The target is Barstar (barnase inhibitor) from Microlunatus: MSGLRGGVRRVLGPAEEVGALLAEDGWDVGLVPRAGDDAALWDGLTSALALPGWFGRNLDALEEALHDLERPTALVVAAWWAYATARPDRWASLLELLTGRSAEEPPLLVVLAD

The starting binder is a nanobody, numbered sequentially along its chain: QVQLVESGGGLVQAGGSLRLSCTASGYSYIIDLMAWYRQAPGKERELVAAIADFGGPNYADSVKGRFTISRDNTKNTVSLQMDSLKPEDTAVYYCNAFSIDTEGNKVQLFWGQGTQVTVSS

The two are predicted to dock like this:
């Protein structure tokens, strides 16, 4: 019996539809809305992962939160290109962190959607 | 290693046209997102245009209708056709590429060296 598998994937399609299919497959789904700046990105990540109000809103804090995940989790990033073009260097750092975590258990799946 | 090779900059009179080109050379993977940024002296770098491998283009408001970004995925080449150039388009233009490698576990970001575009009045 194979379990859910983590990773980083690109998909064509609306983030909400992709998220619904992943939820049917057993993922805890967090939707990160289109983010045009850092504030919107951190708001989206906080909401998608249901992080507490004391969350530090930086990569070290995010890494810690991701290690505390207890269930297979899917982050579906809507309009991913928006932050990727606004903050290309910071986008790359975020993706490196997410990619590293996606190889660990419990699985993290990161989906880059339209 | 992937390298970005830019060409097509130069001096042109206002109202003229230039075509910038940028090719990602190295391993033959499709680049997920390619973009042009520009930086004028004393100003912050700004996005000009971006295009994903299977998405439509996006443009800064200041260039919409005058600039056209396009890509050739078989060559990992992005081009920027710049028409109706204005002196305020004068800047160093940088090619940028973002890739998630085919294994899905390696993120790469590349910047070009920049090419000067000068638009005289």
């Amino acid at each position: 019996m194979s379990g859910l598998r983590g990773g980083v994937r690109r998909v064509l399609g609306p983030a909400e539809e992709v998220g619904a299919l992943l939820a049917e497959d057993g993922w805890d789904v967090g939707l990160v809305p289109r983010a045009g700046d850092d504030a919107a990105l951190w708001d989206g990540l906080t909401s998608a992962l249901a992080l507490p109000g004391w969350f530090g809103r930086n990569l070290d804090a995010l890494e810690e939160a991701l290690h505390d995940l207890e269930r297979p989790t899917a982050l579906v990033v809507a309009a991913w290109w928006a932050y990727a073009t606004a903050r290309p260097d910071r986008w790359a750092s975020l993706l490196e962190l997410l990619t590293g975590r996606s190889a660990e258990e419990p699985p993290l799946l990161v989906v880059l959607a339209d | 290693q992937v390298q970005l090779v830019e060409s097509g900059g130069g001096l042109v009179q206002a109202g003229g046209s230039l075509r910038l080109s940028c090719t990602a050379s190295g391993y033959s993977y499709i680049i997920d997102l390619m973009a042009w940024y520009r930086q004028a002296p004393g100003k912050e770098r700004e996005l000009v245009a971006a295009i994903a491998d299977f998405g439509g283009p996006n443009y800064a408001d200041s260039v919409k209708g005058r600039f056209t970004i396009s890509r050739d995925n078989t060559k990992n080449t992005v081009s920027l056709q710049m028409d109706s150039l204005k002196p305020e388009d004068t800047a160093v233009y940088y090619c940028n590429a973002f890739s998630i490698d085919t294994e899905g576990n390696k993120v790469q970001l590349f910047w070009g060296q920049g090419t000067q575009v000068t638009v005289s009045s």

Every structure and outcome here is computed, and none has been confirmed by experiment.

With aspartate 32 to proline and phenylalanine 98 to glycine, is the binder predicted to hold the target more tightly?

Prediction: No, far more weakly. In the parent, the best design so far, Asp32 forms a salt bridge with target Arg10, and Phe98 rests against target Trp80 and Trp91. The mutant gives up both the charge and the ring, and has no reliable pose.

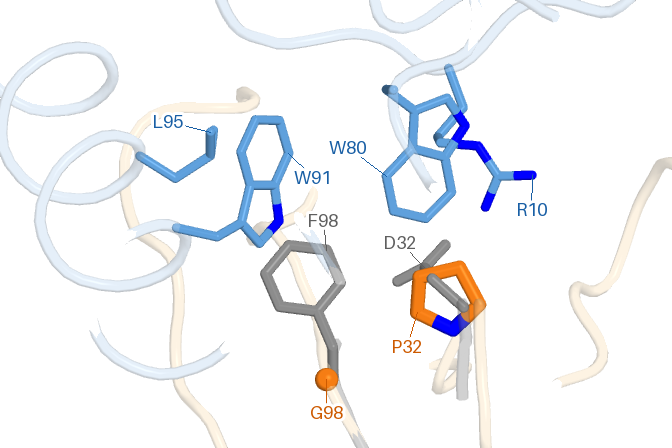
Aspartate 32 to proline and phenylalanine 98 to glycine near target Arg10, Trp80 and Trp91, with old side chains gray, new ones orange and target residues blue. Throughout, dashed lines are the polar contacts of just the one model drawn; some don't hold up in repeat predictions, and the text doesn't count them.

Do alanine 50 to valine and asparagine 58 to aspartate improve, impair or maintain predicted binding?

Prediction: They likely impair it severely. In the parent's CDR2, Ala50 grazes target Thr85 and Asn58 lies against target Trp81. No convincing complex emerges, and either the added bulk or the new charge could be responsible.

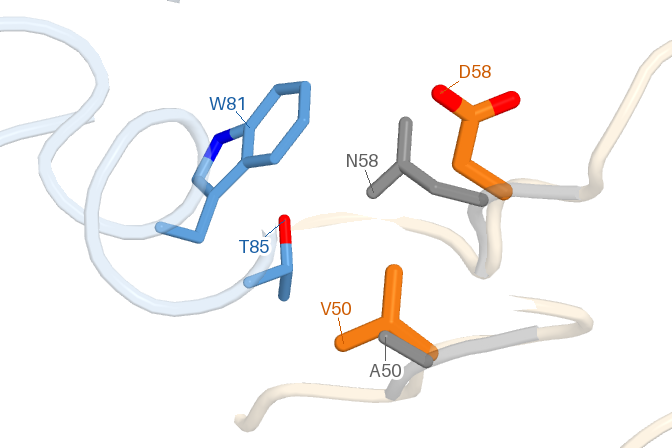
Alanine 50 to valine and asparagine 58 to aspartate, with target Trp81 and Thr85.

Suppose we make aspartate 32 to arginine and phenylalanine 54 to isoleucine. Would we expect a poorer binder?

Prediction: Yes, a poorer one. Arg32 packs against target Arg10 and Trp80, but like charges now meet where the salt bridge was. Position 54 trades target Leu12 for Trp81, and the binder's Leu109 and Trp111 lose their contacts with target Asp89.

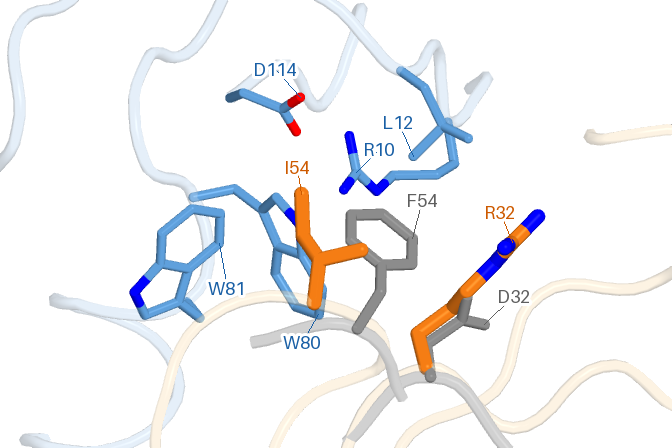
Aspartate 32 to arginine and phenylalanine 54 to isoleucine, with target Arg10, Leu12, Trp80 and Trp81.

Does phenylalanine 54 to proline make a stronger or weaker predicted binder?

Prediction: Weaker. Phe54 leans on target Leu12, whereas proline only brushes target Arg10, Trp81 and Asp114. The binder's neighboring Asp53 exchanges its salt bridge to target Arg10 for a backbone hydrogen bond, perhaps because proline reshapes CDR2.

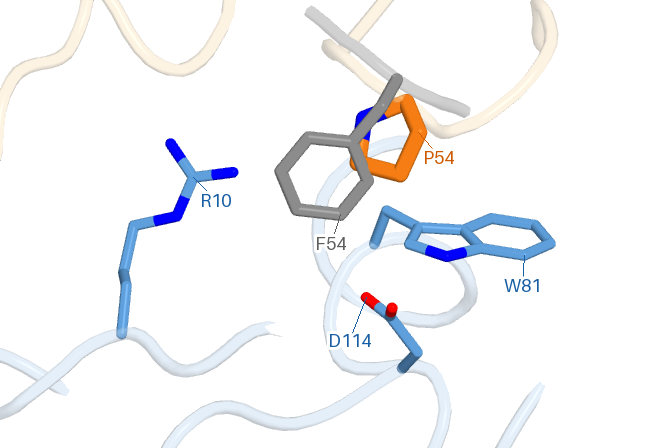
Phenylalanine 54 to proline, with target Arg10, Trp81 and Asp114.

How does predicted affinity change with asparagine 58 to phenylalanine?

Prediction: It falls sharply. Both side chains pack against target Trp81, so the contacts do not explain the drop.

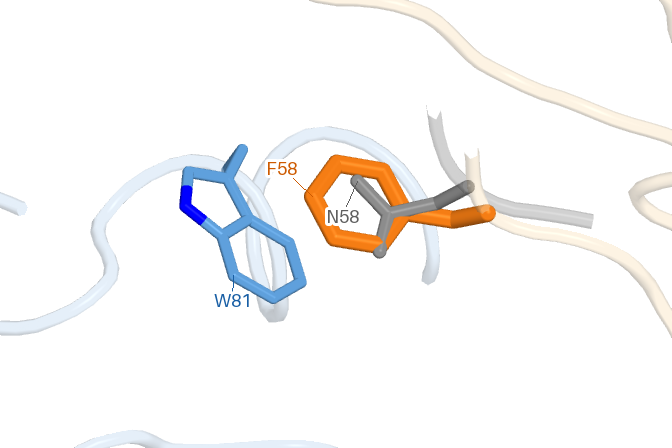
Asparagine 58 to phenylalanine, with target Trp81.

Is the asparagine 58 to leucine mutant predicted to bind more tightly than the parent?

Prediction: No, much more weakly. Leucine replaces the amide beside target Trp81, and the model cannot place the binder with confidence. Together with the phenylalanine result, this suggests that position 58 suits a small polar residue better than a greasy one.

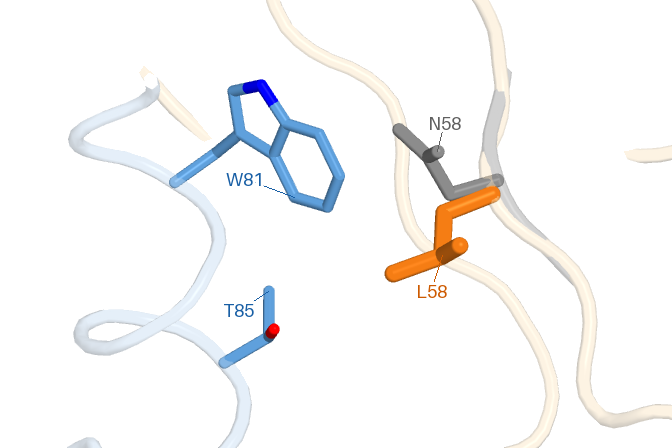
Asparagine 58 to leucine, with target Trp81 and Thr85.

Would leucine 33 to tyrosine with asparagine 58 to phenylalanine improve, impair or maintain modelled binding?

Prediction: Likely impair it, and heavily. The parent's Leu33, in CDR1, touches target Trp80 and Thr85, while the mutant finds no dependable pose. Phe58 is already costly alone, so this says little about Tyr33.

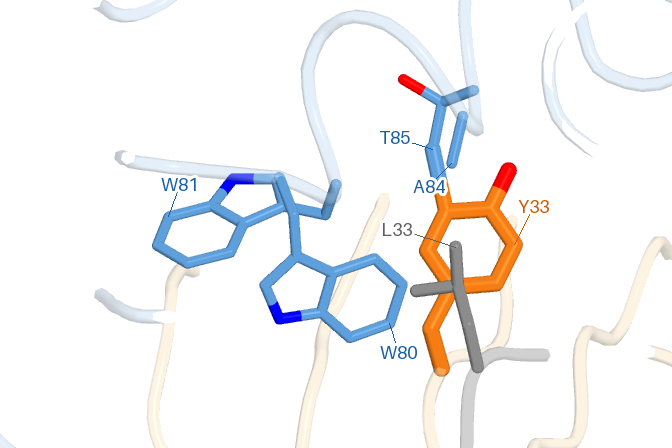
Leucine 33 to tyrosine, with target Trp80, Trp81, Ala84 and Thr85.

Suppose leucine 33 to arginine and alanine 52 to aspartate are present. Is the predicted binder poorer?

Prediction: Yes, far poorer. Ala52 only skims target Arg10, and although aspartate might complement that charge, no trustworthy pose appears. Putting arginine where Leu33 meets target Trp80 may be the problem, but the two effects cannot be separated.

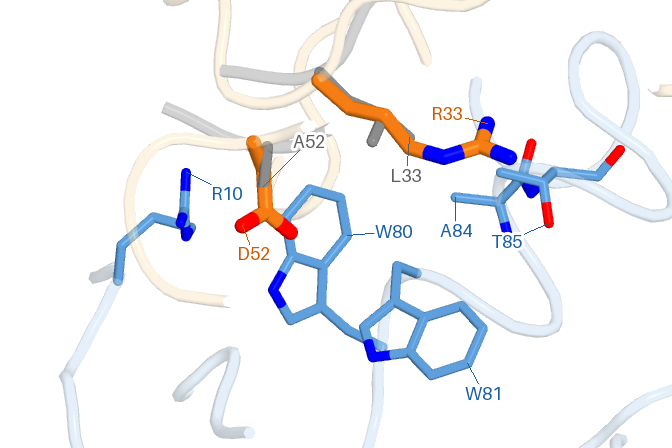
Leucine 33 to arginine and alanine 52 to aspartate, with target Arg10, Trp80 and Thr85.

Is the aspartate 32 to tyrosine mutant expected to be stronger or weaker than the parent?

Prediction: Stronger. This CDR1 position gives up its salt bridge with target Arg10 and instead packs against both Arg10 and Trp80. A broad, uncharged ring can lie against arginine without repulsion, which plausibly repays the loss. This mutant becomes the parent.

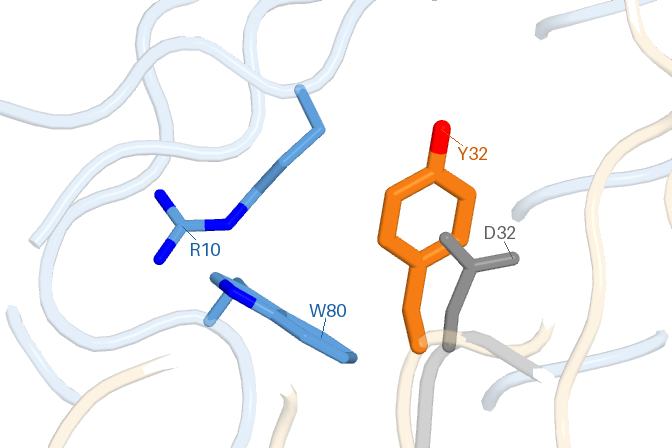
Aspartate 32 to tyrosine, with target Arg10 and Trp80.

What does valine 107 to leucine do to predicted affinity?

Prediction: It drops steeply. Val107, in CDR3, sits against Leu95 on a target helix, and the mutant has no reliable pose. Leucine is just as hydrophobic, so its greater length or different branching may be at fault.

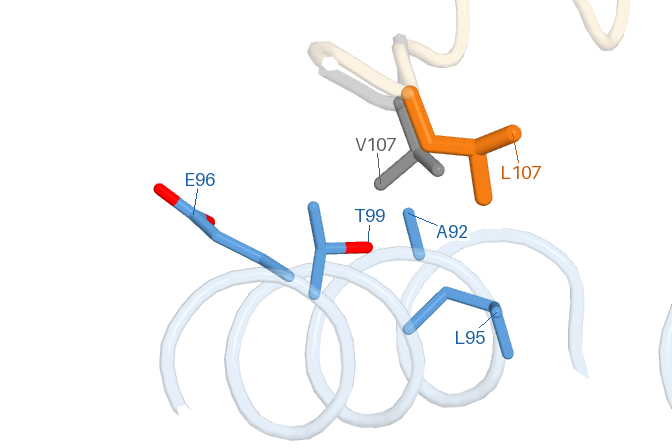
Valine 107 to leucine, with target Ala92, Leu95, Glu96 and Thr99.

Does leucine 33 to tyrosine on its own give tighter predicted binding?

Prediction: No, much weaker binding. In this parent, Leu33 nestles against target Trp80, Ala84 and Thr85. With tyrosine the docking becomes uncertain, suggesting that a large ring fits this spot poorly.

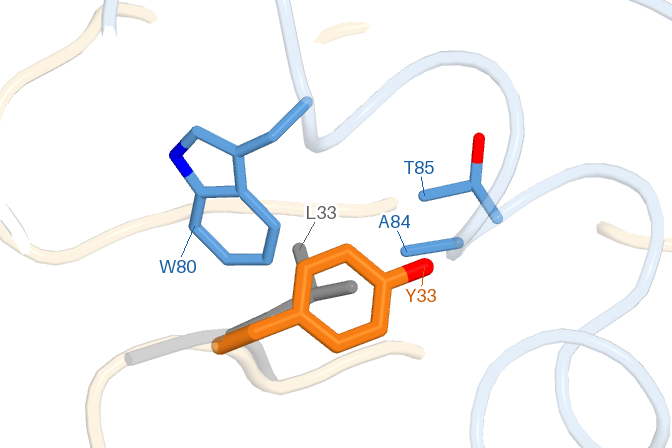
Leucine 33 to tyrosine, with target Trp80, Ala84 and Thr85.

Should asparagine 105 to lysine and leucine 109 to proline improve, impair or maintain predicted binding?

Prediction: They likely impair it greatly. The parent's Asn105 is only just in reach of target Thr99, while Leu109 covers target Pro88 and Ala92. The mutant yields no credible complex. Proline could disrupt both that packing and the CDR3 backbone, though lysine may contribute.

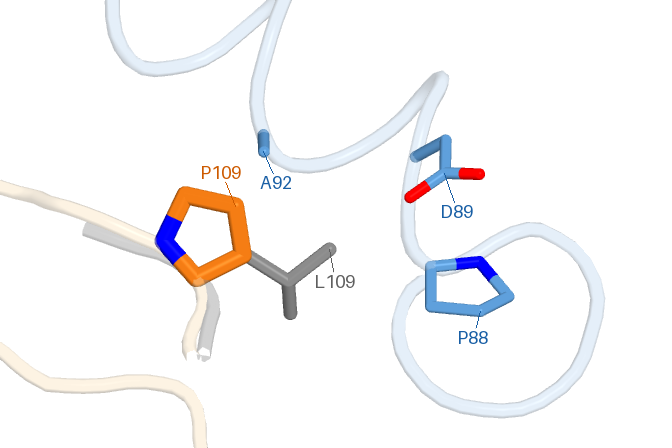
Leucine 109 to proline, with target Pro88, Asp89 and Ala92.

Suppose we introduce alanine 52 to leucine and phenylalanine 54 to threonine. Would the modelled binder be poorer?

Prediction: No, better. Ala52 has no consistent contact, but leucine reaches target Trp80 and Trp81. Thr54 loses the packing on target Leu12 and only skirts it, Arg10 and Asp114. The new hydrophobic contact is a plausible source of the gain, though neither replacement is tested alone. Both carry forward.

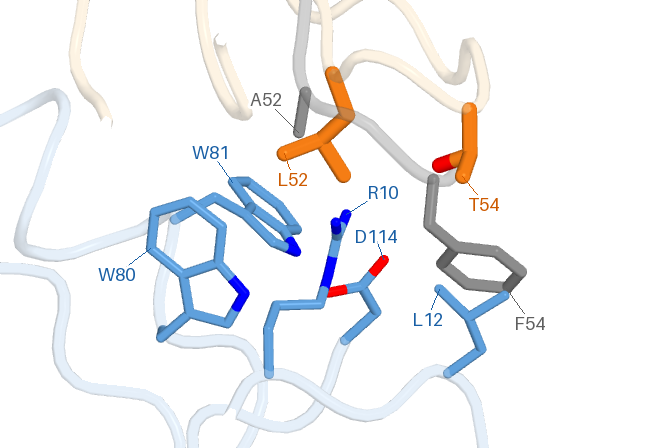
Alanine 52 to leucine and phenylalanine 54 to threonine, with target Arg10, Leu12, Trp80 and Trp81.

Is phenylalanine 98 to leucine predicted to give a stronger or weaker binder?

Prediction: Weaker. In CDR3, Phe98 spans target Trp80 and Trp91, whereas leucine reaches only Trp80. The binder's Asn58 regains contact with target Trp81, but that apparently cannot make up for the missing ring.

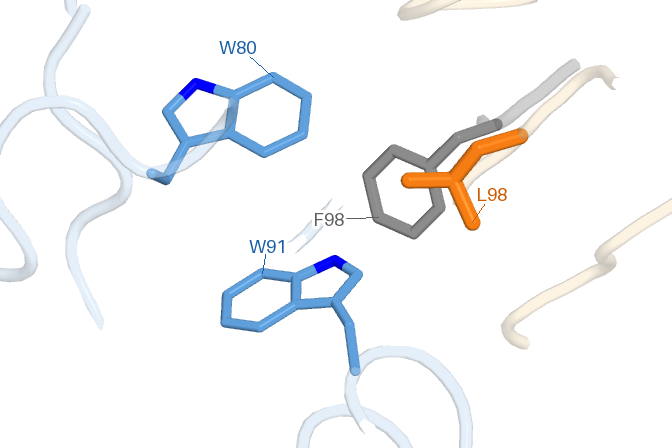
Phenylalanine 98 to leucine, with target Trp80 and Trp91.

How does predicted affinity respond to tyrosine 32 to aspartate with threonine 102 to glutamate?

Prediction: It rises. Asp32 restores the salt bridge to target Arg10 while keeping Tyr32's contact with target Trp80. Where Thr102 had no regular partner, Glu102 packs against target Arg9 and hydrogen bonds to the backbone of Arg10. The binder's Ile100 also settles against target Val8, Arg10 and Leu112.

Acidic side chains suit this arginine-bearing strand, although the credit cannot be divided between them. Both pass into the new parent.

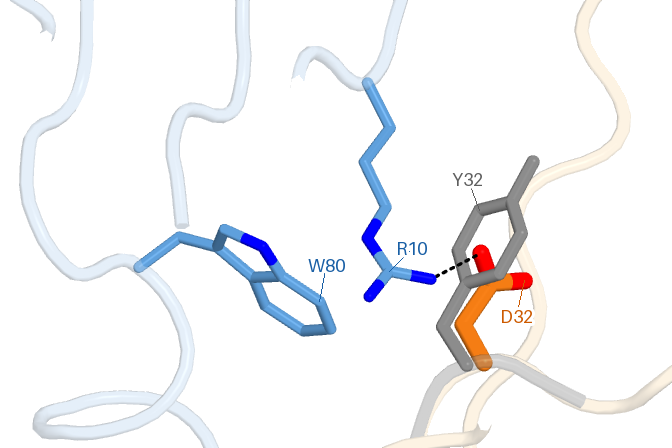
Tyrosine 32 to aspartate, with target Arg10 and Trp80.

With alanine 50 to glutamate and asparagine 105 to leucine, is predicted binding tighter?

Prediction: No, weaker. Glu50 packs against target Trp81 and Thr85, where alanine only grazed Thr85. In this parent, Asn105 hydrogen bonds to target Ser102 and the backbones of Val8 and Thr99; leucine merely rests on Thr99. The binder's Ile100 also loses target Arg10 and Leu112. These losses may outweigh the packing gained elsewhere, though Glu50 could carry its own cost.

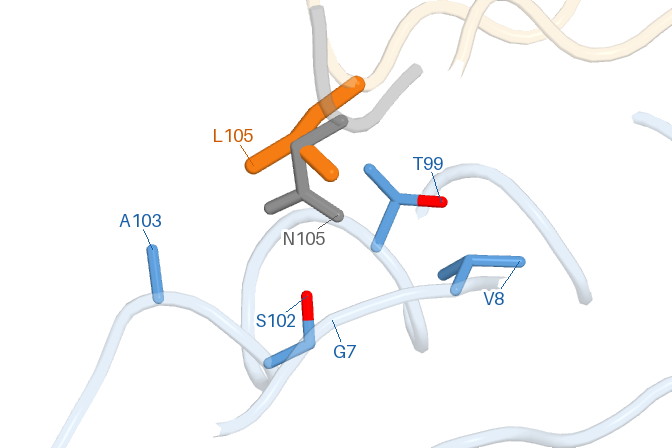
Asparagine 105 to leucine, with target Val8, Thr99 and Ser102.

Does leucine 33 to glutamate improve, impair or maintain expected binding?

Prediction: It likely impairs it badly. A charge replaces the hydrocarbon against target Trp80 and Thr85, and the model finds no convincing arrangement. Tyrosine, arginine and glutamate all appear in much poorer mutants, suggesting a preference for a medium-sized aliphatic residue here.

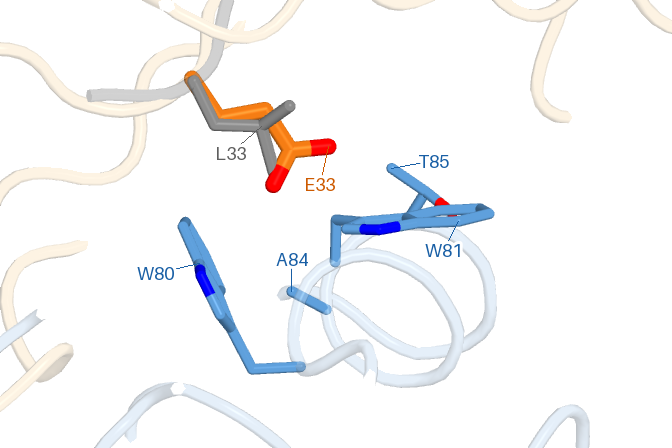
Leucine 33 to glutamate, with target Trp80, Trp81, Ala84 and Thr85.

The best design overall carries alanine 52 to leucine, phenylalanine 54 to threonine and threonine 102 to glutamate, with position 32 back at aspartate. Its interface is confidently modelled, and it is predicted to bind far better than the start: QVQLVESGGGLVQAGGSLRLSCTASGYSYIIDLMAWYRQAPGKERELVAAILDTGGPNYADSVKGRFTISRDNTKNTVSLQMDSLKPEDTAVYYCNAFSIDEEGNKVQLFWGQGTQVTVSS

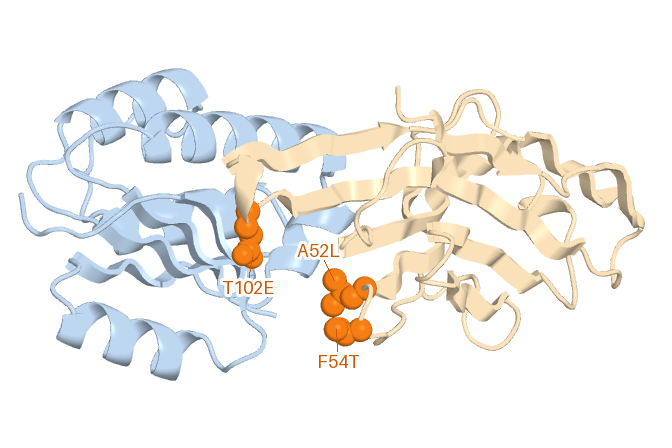
The final complex, with the target pale blue, the binder pale orange and side chains that differ from the start as orange spheres.

For this target, the predictions favor hydrophobic packing around its tryptophans, supplied by the binder's Leu33, Leu52 and aromatic Phe98. Along the target's Arg9 and Arg10 they favor the acidic Asp32, Asp53 and Glu102, with nonpolar Ile100 alongside, although tyrosine also serves at 32. The binder's Asn105 provides hydrogen bonds, while compact Val107 and Leu109 cover the helix bearing target Ala92 and Leu95. Framework Tyr37, Arg45, Leu47 and Trp111, never varied, meet target Thr85, Pro88 and Asp89.

On the binder, the predictions argue against a ring or charge at 33, hydrophobic replacements at 58, proline at 54, a smaller residue at 98 and leucine at 107. On the less certain evidence of paired replacements, they also disfavor a positive charge facing target Arg10, leucine at 105 and proline at 32 or 109.